Target: chloroplastic 50S ribosomal protein L14 from Tracheophyta.

Target sequence: MAAFLSQQIRTFIQMRTNLKVVDNSGAKRVMCIQSLRGKKGARLGDMIIGSVKEAQPRGKVKKGDVVYGVVVRAAMKKGRSDGSEVQFDDNAVVLVNKKGELIGTRVFGPVPHELRKKKHLKILALAEHIV

Starting binder sequence: GYQFLILVKEGDEYKPFVHVKADKSKEEILEEIREQLEEIDEEYKGVGVTVNVRFMEKGEAPPIKEVEITAEEPLSELIDETLEKAEEILEELQ

The structures and binding effects described here, however plausible, are computed rather than measured.

## Position 14

The first candidate substitutes Y to V at position 14, in the binder's second strand, and predicted binding is stronger. Both side chains rest against target Q34 and L36, but V14 adds a backbone-to-backbone hydrogen bond with L36. The smaller, strand-favoring valine may let the chains draw closer. V14 is carried forward.

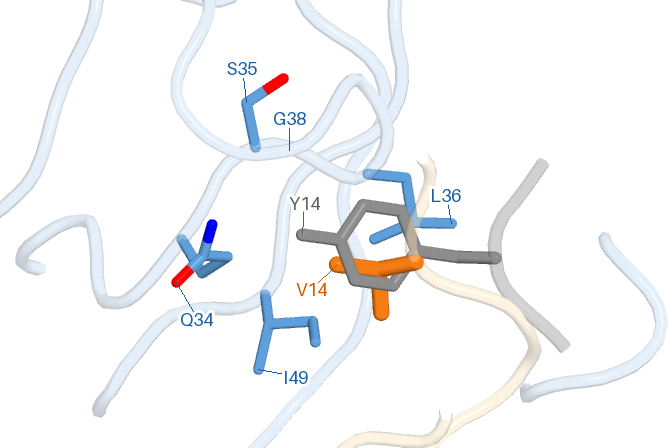
Y to V at position 14 (old side chain gray, new one orange), with target Q34, L36 and I49 in blue. Only one of the repeated predictions is pictured each time, with dashes for its possible hydrogen bonds; some don't hold up in repeat predictions, and the text doesn't count them.

## Positions 13 and 60

With E to Y at position 13 and E to S at position 60, computed binding goes down. Y13, in the second strand, settles against target R37, which E13 only grazed. Loop residue 60 trades its salt bridge to target K53 for faint contacts, a loss that may outweigh the gain. Neither substitution is kept.

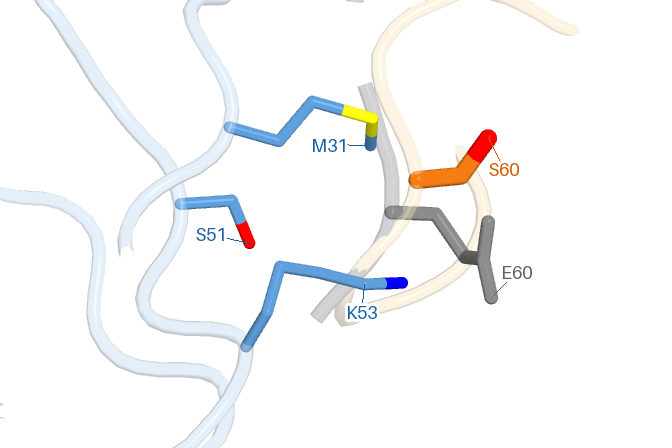
E to S at position 60, with target M31, S51 and K53.

## Positions 3 and 58

Pairing Q to W at position 3 with K to T at position 58 is far inferior by the score. In the best design so far, first-strand Q3 skims target G64 and V66, and loop residue K58 lies against G64. The candidate cannot be placed reliably on the target, so contacts do not explain the drop.

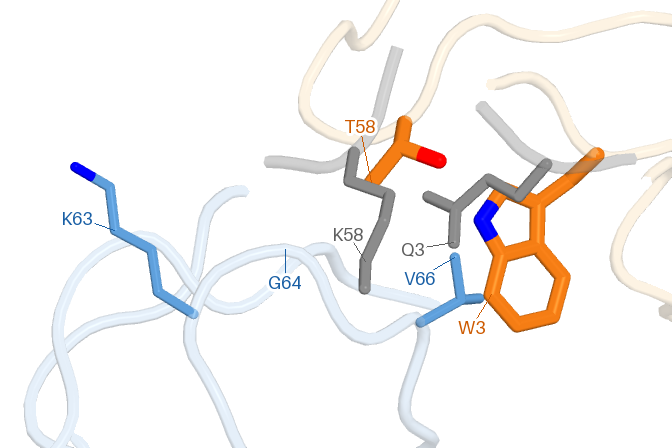
Q to W at position 3 and K to T at position 58, with target K63, G64 and V66.

## Positions 16 and 36

Substituting P to E at position 16 and Q to S at position 36 makes predicted binding much stronger. P16, in the second strand, only brushed target Y68, whereas E16 lies along target K98 and forms a salt bridge with it. Binder E43 gains a bridge to the same lysine. Position 36, in the first helix, has no lasting target contact either way, so E16 is the likelier cause, though it is not tested alone. Both are carried forward.

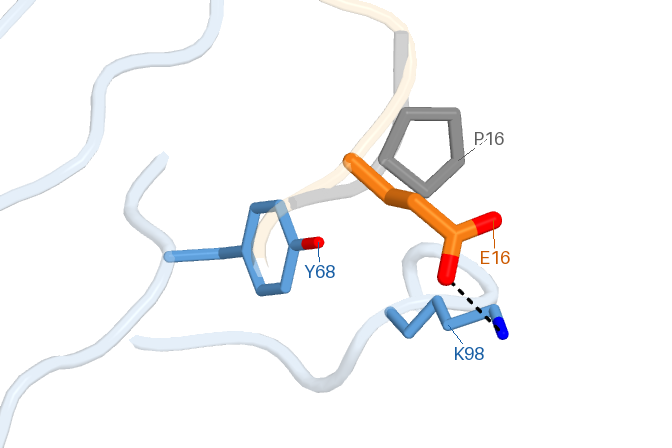
P to E at position 16, with target Y68 and K98.

## Positions 13 and 54

This candidate has E to L at position 13 and R to H at position 54, and computed binding falls sharply. Third-strand R54 hydrogen-bonded to target Q34, which the shorter histidine apparently cannot reach. Binder K58 and A61 also lose packing contacts. L13 now meets target R37 and binder K21 pairs with target D65, but these gains evidently do not compensate.

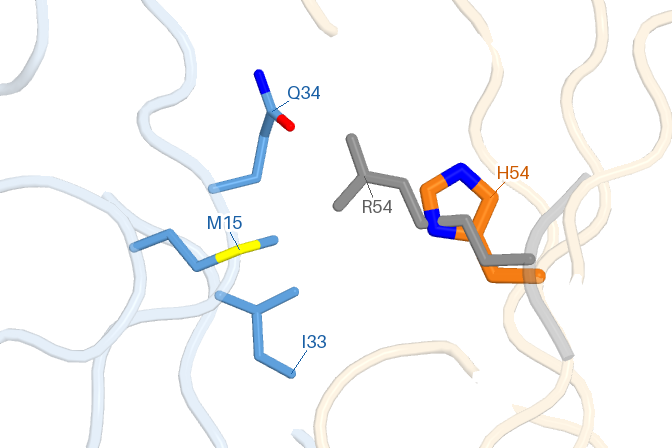
R to H at position 54, with target M15, I33 and Q34.

## Position 19

Changing H to N at position 19 leaves predicted binding about the same. Either side chain sits against target V66 from the second strand, suggesting that this contact does not need a ring. The best design so far keeps H19.

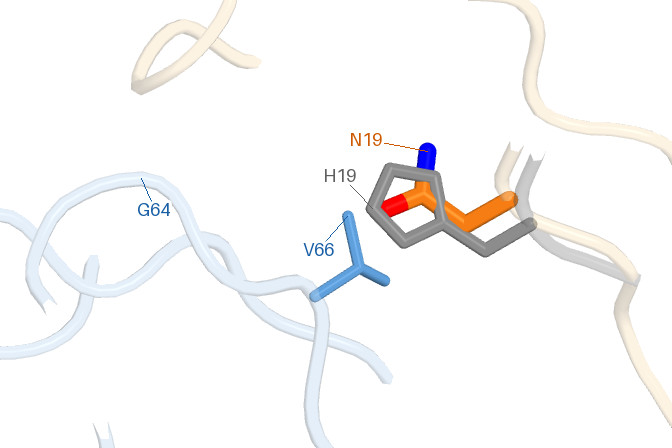
H to N at position 19, with target G64 and V66.

## Positions 7 and 13

The candidate with L to F at position 7 and E to Q at position 13 is inferior by the score. First-strand F7 makes fuller contact with target Q34 and I49 than leucine did, and binder L5 reaches target V66. Residue 13 still only grazes target L36. These contacts do not account for the decline.

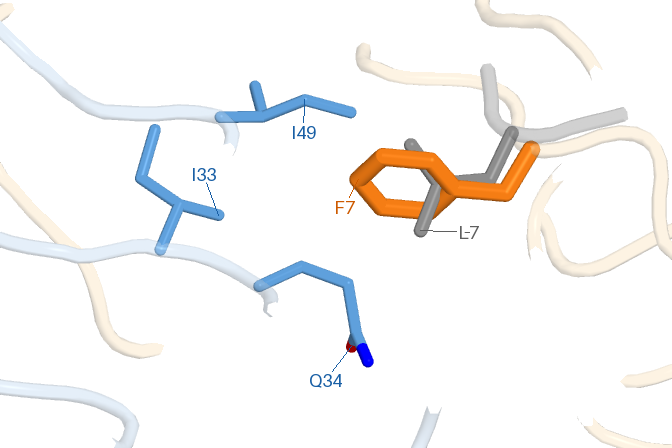
L to F at position 7, with target I33, Q34 and I49.

## Positions 5 and 13

After L to Y at position 5 and E to Q at position 13, predicted binding is much weaker. First-strand L5 made a hydrophobic contact with target I33, while E13 was marginal to the interface. A larger, more polar tyrosine may fit poorly there, but there is no dependable model of the new complex to check.

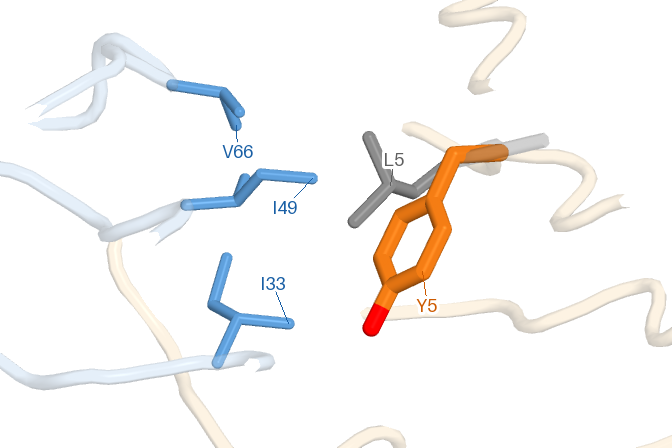
L to Y at position 5, with target I33, I49 and V66.

## Position 16

Reversing a charge, E to K at position 16, sends computed binding down. K16 hydrogen-bonds to the backbone of target K98 in place of the salt bridge. Binder E39 picks up K98, but the bridges from binder E43 to K98 and from binder E60 to target K53 disappear. This single substitution suggests that negative charge suits position 16.

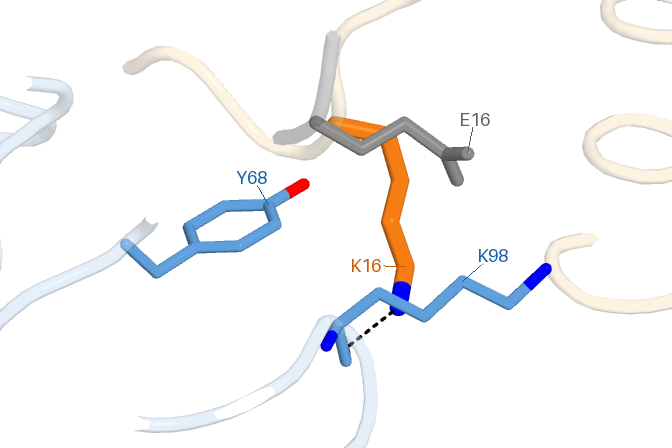
E to K at position 16, with target Y68 and K98.

## Positions 16 and 61

Combining E to M at position 16 with A to F at position 61 is far inferior by the score. Methionine cannot keep the salt bridge to target K98, and phenylalanine may be too large where loop residue A61 nestled against target M31 and I33. The candidate's placement is uncertain, and either substitution could be responsible.

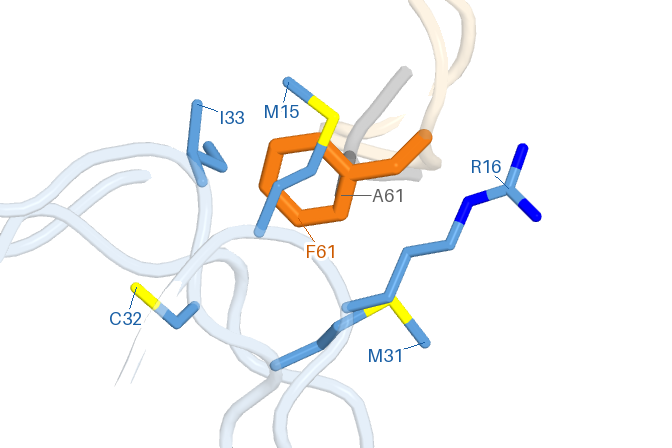
A to F at position 61, overlaid on the earlier design's pose, with target M15, R16, M31 and I33.

## Positions 5 and 7

With L to A at position 5 and L to M at position 7, computed binding drops steeply. In the first strand, L5 leaned on target I33 and L7 lightly touched target Q34 and I49. Alanine may leave a hydrophobic gap, although no trustworthy arrangement emerges to show it.

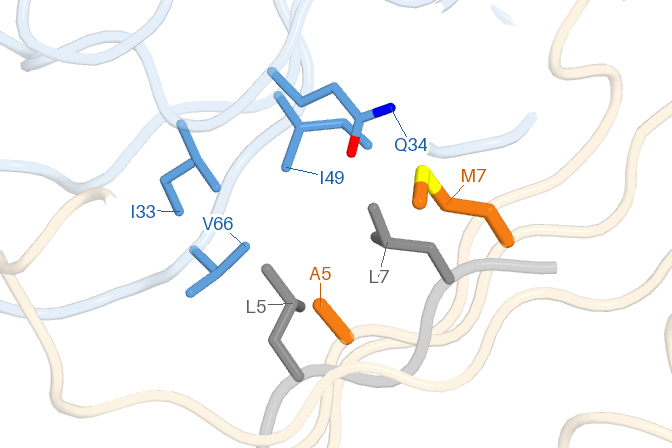
L to A at position 5 and L to M at position 7, with target I33, Q34, I49 and V66.

## Positions 13 and 16

Substituting E to V at position 13 and E to W at position 16 greatly weakens predicted binding. The new contacts cannot be read with confidence. E13 scarcely met target L36, so losing the charge pairing between binder E16 and target K98 is the more plausible cause.

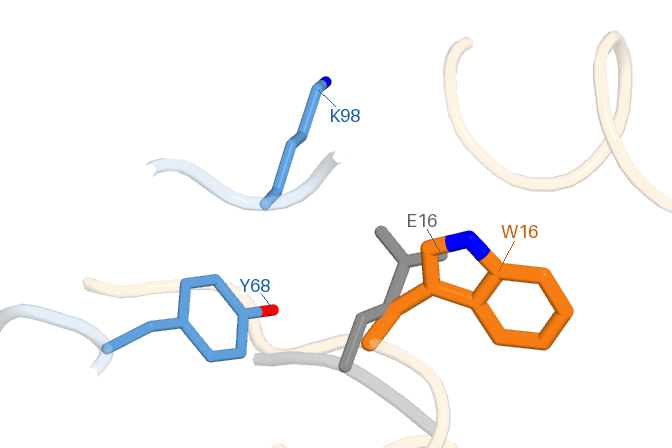
E to W at position 16, with target Y68 and K98.

## Position 54

On its own, R to M at position 54 makes computed binding go far down. The hydrogen bond to target Q34 gives way to a glancing contact with target I33. Binder F17 also loses its backbone hydrogen bond to target Y68, and binder E43 its bridge to target K98. Together with the histidine candidate, this suggests that arginine's long reach and polar tip help seat the wider interface.

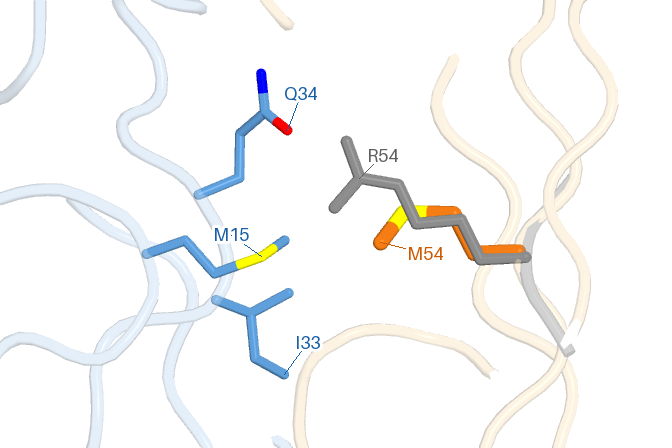
R to M at position 54, with target M15, I33 and Q34.

## Positions 14 and 17

A candidate carrying V to F at position 14 and F to Q at position 17 is far inferior by the score. Second-strand F17 covered target I49, V66, V67 and Y68, a largely hydrophobic patch that glutamine probably suits poorly. F14 may also disturb the backbone pairing with target L36. Without a reliable complex, neither idea can be checked.

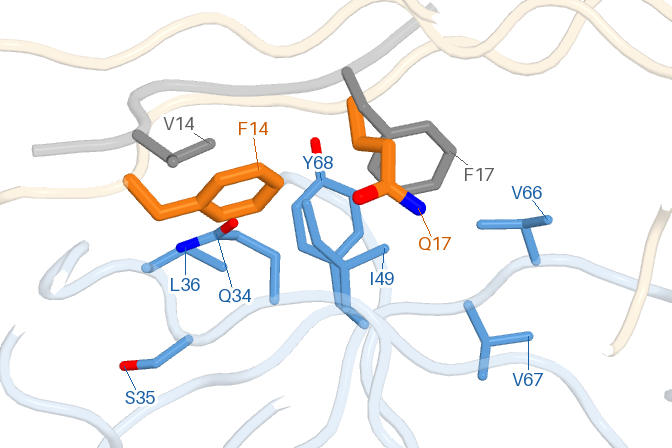
V to F at position 14 and F to Q at position 17, overlaid on the earlier design's pose, with target L36, I49, V66 and Y68.

## Positions 14 and 56

When V to F at position 14 accompanies M to L at position 56, predicted binding is much weaker. V14 hydrogen-bonded to target L36, and third-strand M56 lay against target I33. No clear binding mode emerges. The earlier tyrosine hints that rings are disfavored at position 14, but the branched leucine may contribute too.

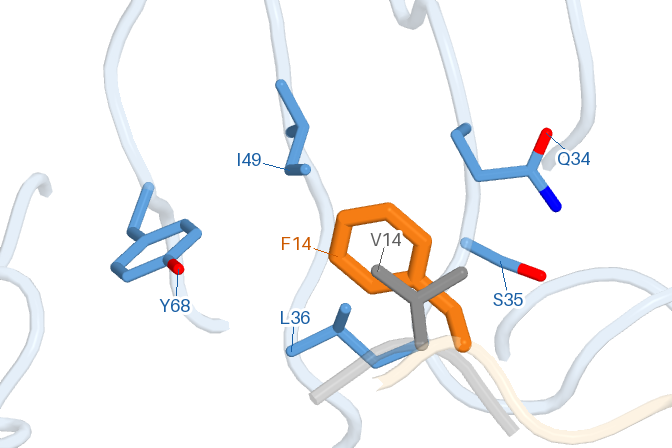
V to F at position 14, with target Q34, L36, I49 and Y68.

## Positions 19 and 41

With H to S at position 19 and D to E at position 41, computed binding goes up. S19 gives up histidine's contact with target V66, and first-helix residue 41 has no persistent target contact before or after. Binder K58 gains a hydrogen bond to the backbone of target G64. The small serine may let that loop settle, but neither substitution is isolated. Both are kept.

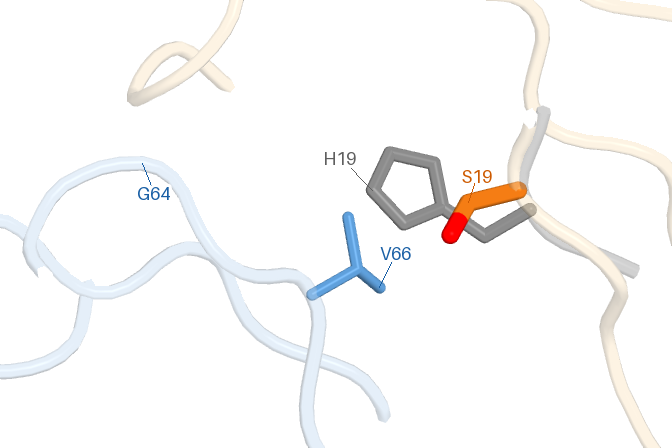
H to S at position 19, with target G64 and V66.

## Overall best design

The best design carries V14, E16, S19, S36 and E41. Its predicted binding is much stronger than the starting design's, and its interface is modelled with confidence.

Final sequence: GYQFLILVKEGDEVKEFVSVKADKSKEEILEEIRESLEEIEEEYKGVGVTVNVRFMEKGEAPPIKEVEITAEEPLSELIDETLEKAEEILEELQ

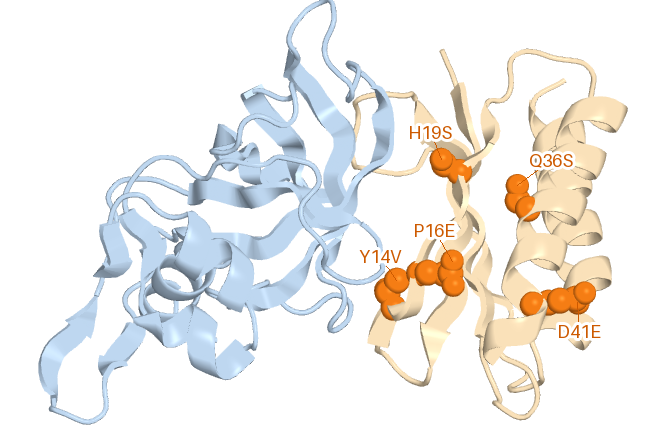
The final complex, with the target pale blue, the binder pale orange and side chains that differ from the start as orange spheres.

## What the target wants from a binder

The predictions favor a hydrophobic center: binder F17 over target I49 and V66 to Y68, medium-sized L5 and M56 against target I33, and a small A61 beside target M31. At binder position 14 they favor compact valine, whose backbone pairs with target L36.

Around that center, they favor arginine at binder position 54 to hydrogen-bond with target Q34, and acidic side chains facing the target's lysines: binder E16 and E43 for K98, E60 for K53, and E66 for K39. Binder loop residues 58 to 60 add hydrogen bonds involving the backbone.

The clearest things to avoid are replacing binder R54 and putting positive charge at position 16. Paired substitutions also caution, less conclusively, against aromatic rings at binder positions 5, 7, 14 and 61, alanine at 5, and a polar side chain at 17.